Mutating a nanobody against glutaredoxin

The target is glutaredoxin from Actinomycetes: MHEVTVMTREGCHACADAISDVRRICAELGVSWSEQDVDADPELRAEYGDRIPVFLIDGVEHGYWKIEEDRFRRALAR

The starting nanobody, numbered sequentially along its chain: QVQLVQSGGGLVQAGGSLRLSCAASVRLSDLLYMGWYRQAPGKQRELVADIDYNGDINYADSGKGRFTISRDNAKNTVYLQMNRLKPEDTAVYYCHARGLNSIRDNAWGQGTQVTVSS

Modelled complex:
Amino acid sequence: MHEVTVMTREGCHACADAISDVRRICAELGVSWSEQDVDADPELRAEYGDRIPVFLIDGVEHGYWKIEEDRFRRALAR
Amino acid sequence: QVQLVQSGGGLVQAGGSLRLSCAASVRLSDLLYMGWYRQAPGKQRELVADIDYNGDINYADSGKGRFTISRDNAKNTVYLQMNRLKPEDTAVYYCHARGLNSIRDNAWGQGTQVTVSS
């Protein structure tokens, strides 16, 4: 089963809908997910900080900014 | 910092019902999502149900059809109605909330024991 990580940061007003979509879809599919504060780690900030929110599936970047629901579901079905 | 105070829970016979309550120290409109997890002895904590700021509700398969999550925005409170309880529902139930704009505002309630006897 896959694992989803959402890269985000404190005060990200644009992140709410994306996090809500990840929450909803992952719960429906029984997929574990978590949020990661990119500012807690200089390497995460350098890699992801300019594109928040970023979505990782099994540690590999799947997308950013908004969840494309059909695409996200298909990726988690594989 | 969001604080959550739980009430309800206890001992009930199989087939019975319980209602759990969780009051937040902030308006529910200031939360991204809020819901319930449970943890049985020797098991990992698992989602039971949650509701987000848009009103979208998720139910885990284990309680689907038997559990109902609802909210009362005037009281800043979320409820979990649990019907047709089974011994397998025995666990400590935790309320959880995530603040709307702050990854650091993850709050957990104190936990309440639900015990379902045969």

All structures and changes in binding described here are predicted, not measured.

What happens when the nanobody's Asp105, in CDR3, is mutated to Asn?

Prediction: The variant outperforms the start in silico and becomes the working design. Neither residue touches the target steadily, but nearby Ile103 gains a backbone hydrogen bond with the target's Glu10. Removing a negative charge may help the loop settle beside acidic target residues.

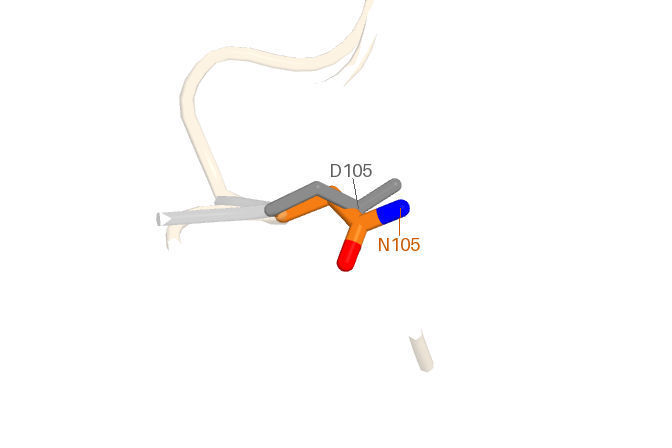
Asp105 to Asn, with the old side chain gray and the new one orange; target residues, blue in these close-ups, are too distant to appear here. In every panel, a dashed line is a polar contact in that particular model; the discussion ignores those that don't recur across predictions.

How does Asp50 to Ser, in CDR2, fare?

Prediction: The mutation is expected to destabilize the complex and is dropped. Asp50 packs against the target's helical Arg23 and forms a salt bridge with it, whereas Ser offers only a hydrogen bond. The binder's Asp52 also loses its packing on Arg23, and Asp56 its backbone hydrogen bond. A negative charge here probably helps hold the arginine in place.

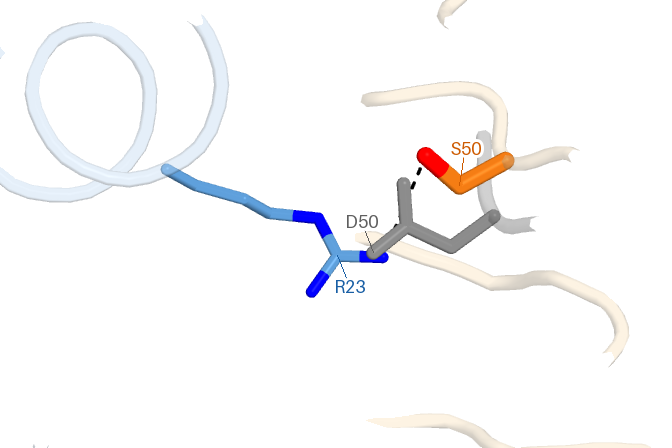
Asp50 to Ser, beside the target's Arg23.

What about Leu32 to Phe, in CDR1?

Prediction: This is computed to be severely damaging, so Leu stays. Leu32 rests on Ala16 and Ile19, a hydrophobic patch on the target's helix. With Phe, no reliable bound arrangement emerges, perhaps because the rigid ring is too bulky for the patch.

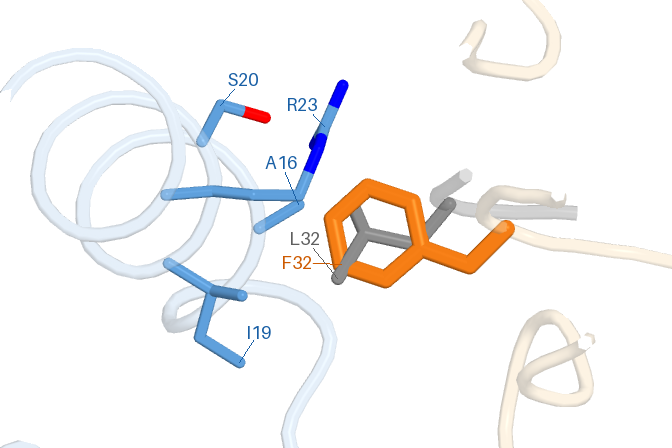
Leu32 to Phe, with the target's Ala16, Ile19, Ser20 and Arg23.

What does Asn101 to Tyr do in CDR3?

Prediction: Tyr is predicted to be advantageous and joins the working design. Asn101 hydrogen-bonds to the target's His13 and packs against it, while its main chain bonds to that of Gly11. Tyr keeps the main-chain bond, gives up the bond to His13, and lies against Gly11, His13 and Ala16. The broader contact of the ring seems to outweigh the lost bond.

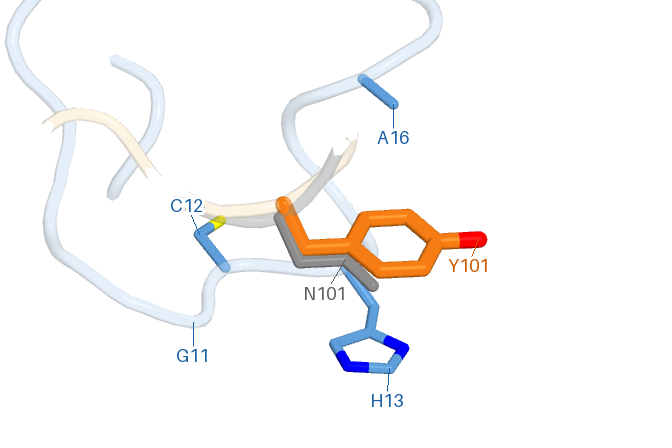
Asn101 to Tyr, with the target's Gly11, Cys12, His13 and Ala16.

How does the complex respond to Arg98 to Leu, in CDR3?

Prediction: In silico, the variant falls far short of the working design and is discarded. Arg98 forms a salt bridge with Glu35 on a target strand. Leu cannot pair with that charge, which may be why the variant cannot be placed confidently on the target.

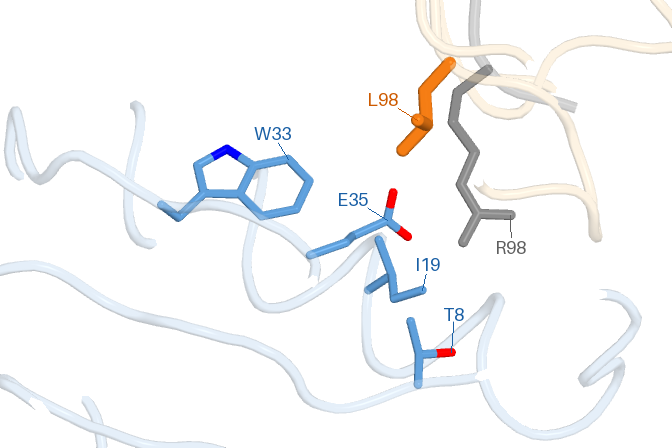
Arg98 to Leu, with the target's Thr8, Ile19, Trp33 and Glu35.

What follows from Asp56 to Arg, in CDR2?

Prediction: The variant underperforms in silico, and Asp is retained. Asp56 makes a backbone hydrogen bond with the target's Arg23. Arg instead forms a salt bridge with the target's Asp21, but also lies against Arg24, bringing like charges together, and the binder's Asp52 stops packing on Arg23. The new ion pair apparently does not cover these costs.

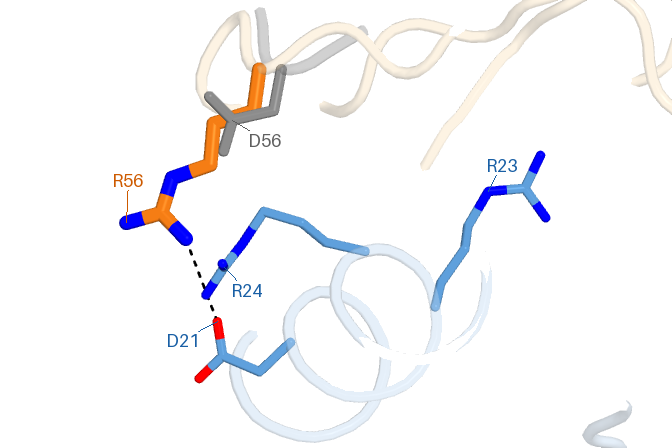
Asp56 to Arg, with the target's Asp21, Arg23 and Arg24.

What is the effect of Asn58 to Phe, in CDR2?

Prediction: The modelled complex is destabilized, so Phe is not kept. Asn58 touches the target's Ala27, and Phe extends that contact to Glu28. However, the binder loses the packing of Asp52 and the backbone bond of Asp56 with Arg23, as well as the contact of Ile103 with the target's Arg9. The large ring may nudge CDR2 out of position.

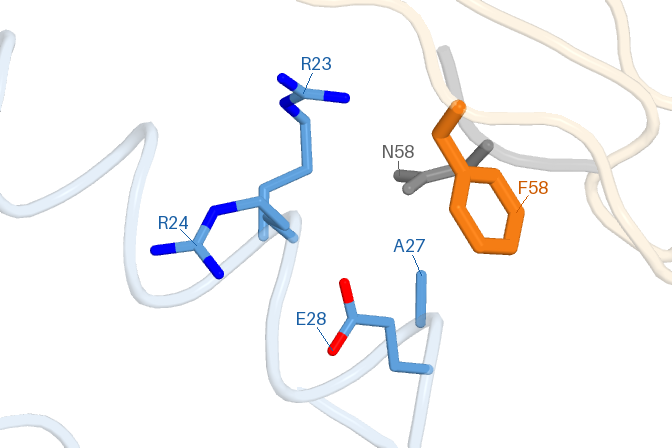
Asn58 to Phe, with the target's Arg23, Arg24, Ala27 and Glu28.

What if Asp50 to Leu is combined with Tyr101 to Arg?

Prediction: The pair is expected to be highly damaging and is set aside. No dependable complex emerges. Leu removes the charge that pairs with the target's Arg23, while Arg replaces the ring lying on Gly11, His13 and Ala16. The earlier Ser50 result makes the lost charge a plausible contributor, but the two effects cannot be separated.

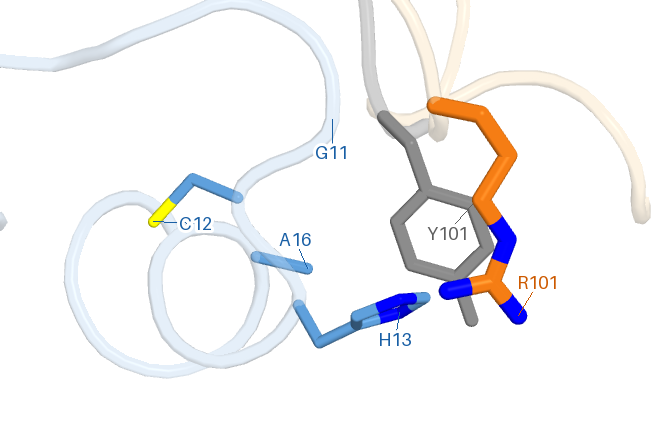
Tyr101 to Arg, with the target's Gly11, Cys12, His13 and Ala16.

How do Asp56 to His and Arg98 to Lys fare together?

Prediction: This variant underperforms the working design in silico, and neither mutation is carried forward. Lys98 preserves the salt bridge with the target's Glu35, but His56 loses the backbone bond with Arg23 and makes no lasting contact.

The surrounding interface shifts too. The binder's Tyr53 gains contact with Ala16, Asn54 a hydrogen bond to Asp17, and Asn58 contact with Arg24. Meanwhile, its Tyr33 leaves the target's Trp33, and Asp50 and Asp52 stop packing on Arg23. A looser hold on Arg23 may explain the decline, though either mutation could be responsible.

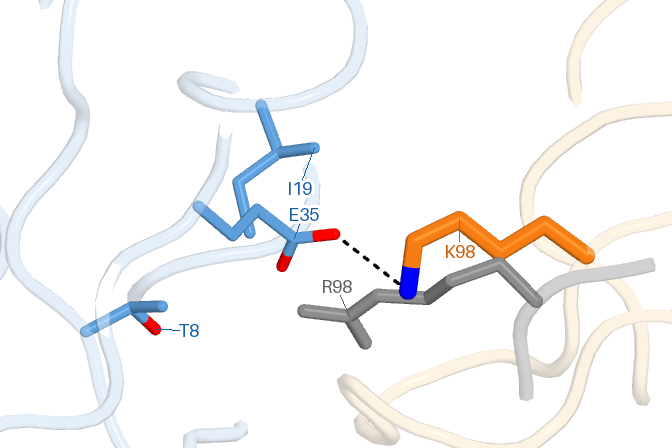
Arg98 to Lys, with the target's Thr8, Ile19 and Glu35.

What happens with Arg98 to Asn?

Prediction: The complex is predicted to be greatly destabilized, and Arg remains. Asn is polar, but too short and neutral to reproduce the salt bridge with the target's Glu35. Like Leu, it gives no credible bound structure, whereas the Lys variant keeps the bridge, suggesting that this position needs a long, positive side chain.

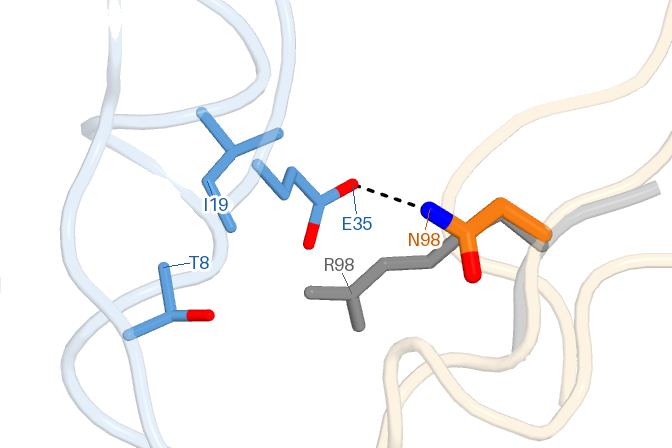
Arg98 to Asn, with the target's Thr8, Ile19 and Glu35.

How does Ser102 to Lys, in CDR3, affect the design?

Prediction: It underperforms by a wide margin in silico and is dropped. Ser102 hydrogen-bonds to the target's loop residue Glu10. Despite its complementary charge, Lys only leans against Glu10, without a salt bridge. The binder's Ile103 loses its packing on Glu35 and Gln36, and Arg104 its packing on Glu10, so the long side chain probably disturbs the seating of the loop.

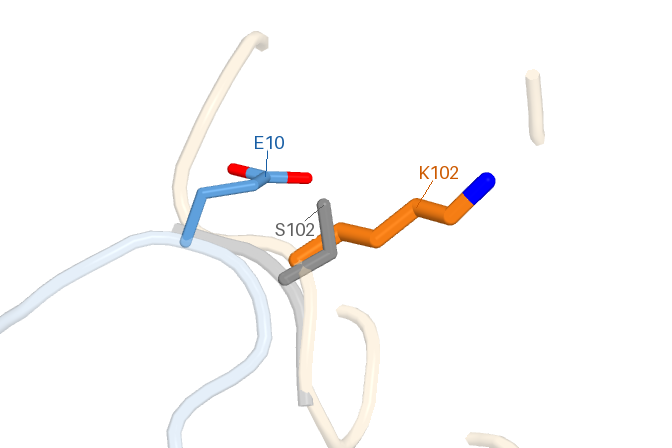
Ser102 to Lys, beside the target's Glu10.

What comes of Ile103 to Asp, in CDR3?

Prediction: Severe damage to binding is expected, so Ile stays. Ile103 nestles among the target's Thr8, Arg9, Glu10, Glu35, Gln36 and Asp37, with a backbone hydrogen bond to Glu10. With Asp, the bound arrangement becomes uncertain. Losing hydrophobic bulk while adding a negative charge among acidic residues is a likely cause.

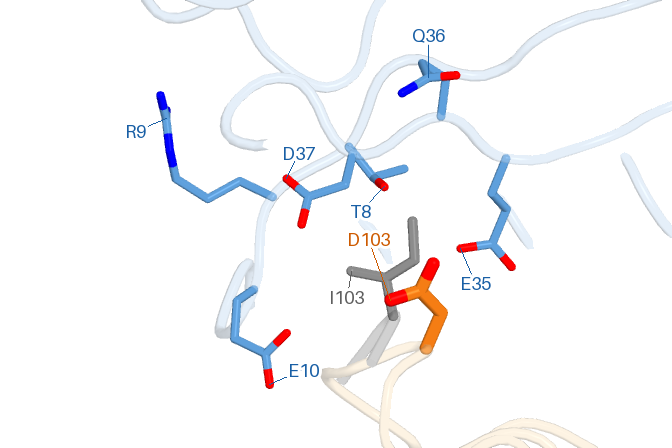
Ile103 to Asp, with the target's Thr8, Arg9, Glu10, Glu35, Gln36 and Asp37.

What does Asp52 to Tyr do in CDR2?

Prediction: The mutation strongly destabilizes the computed complex and is not adopted. Asp52 hydrogen-bonds to the target's Ser20 and forms a salt bridge with Arg23. Tyr packs against both and hydrogen-bonds to Arg23, but the salt bridge and the Ser20 bond disappear. So do the binder's contacts from Tyr33 to Trp33, Asp56 to Arg23 and Asn58 to Ala27. A compact, acidic residue appears to suit this spot much better.

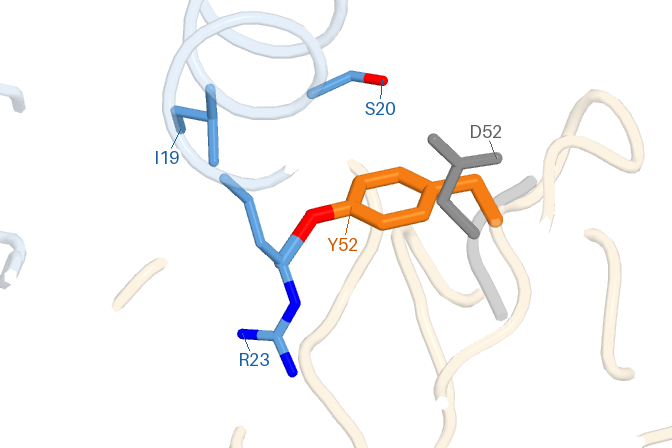
Asp52 to Tyr, with the target's Ile19, Ser20 and Arg23.

What about Ile103 to Pro?

Prediction: Pro is predicted to be damaging, and the working design is unchanged. It still touches the target's Thr8, Arg9, Glu10 and Asp37, but no longer reaches Glu35 or Gln36. The backbone bond with Glu10 goes, consistent with proline lacking an amide hydrogen, and neighboring Arg104 loses its own backbone bond and packing there. New contacts from the binder's Tyr53 to Ala16 and Asn54 to Ser20 apparently do not compensate.

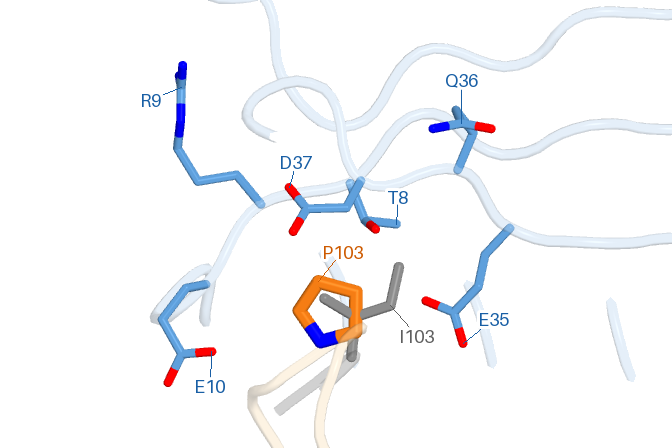
Ile103 to Pro, with the target's Thr8, Arg9, Glu10, Glu35, Gln36 and Asp37.

How does Tyr53 to Trp, in CDR2, turn out?

Prediction: The Trp variant underperforms in silico, so Tyr is retained. Tyr53 hydrogen-bonds to Asp17 on the target's helix, while Trp merely grazes that residue. The hydroxyl seems more useful here than a larger ring.

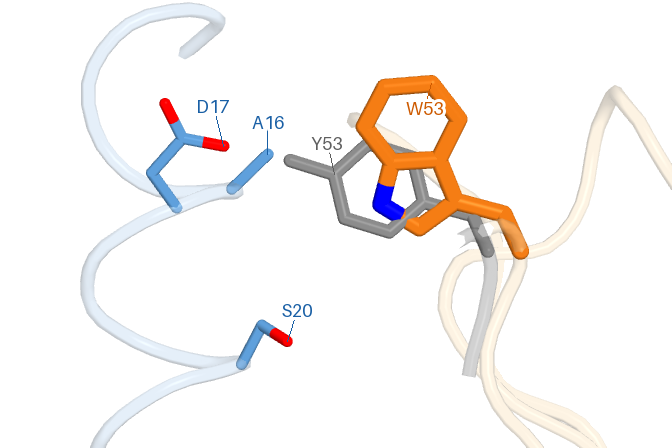
Tyr53 to Trp, with the target's Ala16, Asp17 and Ser20.

What happens when Asn58 to Ser is paired with Asn106 to Arg, in CDR3?

Prediction: Together they are expected to stabilize the complex, and both enter the working design. Ser58 trades the contact with the target's Ala27 for a hydrogen bond to Arg23. Position 106 has no steady target contact before or after, and the binder's Ile103 loses its packing on Arg9. The extra bond to Arg23 is a plausible benefit, but neither mutation is tested alone, so neither can take the credit.

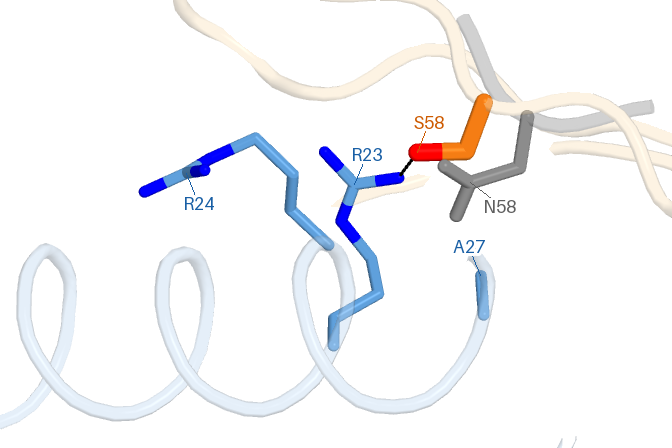
Asn58 to Ser, with the target's Arg23, Arg24 and Ala27.

Which design is best overall?

Prediction: The design carrying Asn58 to Ser, Asn101 to Tyr, Asp105 to Asn and Asn106 to Arg far outperforms the start in silico, although its modelled interface is only moderately certain. In that model, the binder's Arg104 also forms a salt bridge with the target's Asp37, and framework Leu47 rests on Ala27.

Its sequence is: QVQLVQSGGGLVQAGGSLRLSCAASVRLSDLLYMGWYRQAPGKQRELVADIDYNGDISYADSGKGRFTISRDNAKNTVYLQMNRLKPEDTAVYYCHARGLYSIRNRAWGQGTQVTVSS

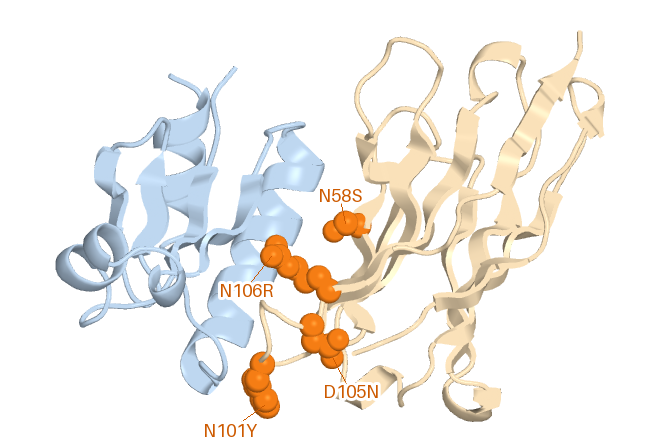
The final complex, with the target pale blue, the binder pale orange and the side chains that differ from the start as orange spheres.

What does this target want from a binder?

Along the target's helix, the predictions favor surrounding Arg23 with Asp at binder positions 50, 52 and 56, and possibly a small hydrogen-bonding residue at 58. They also favor Leu32 on the hydrophobic Ala16 and Ile19, a Tyr53 hydroxyl for Asp17, and an aromatic ring at 101 against His13 and Ala16.

On the target's acidic strand and loop surface, they favor a long, positive side chain at binder position 98 for Glu35, a small polar one at 102 for Glu10, and hydrophobic Ile at 103 with its backbone free to hydrogen-bond. Neutral Asn is preferred to Asp at 105.

The predictions argue against bulkier side chains at 32, 52, 53, 58 and 102, removing the charge at 50, 52 or 98, placing a positive charge at 56 beside the target's Arg24, and putting Asp or Pro at 103.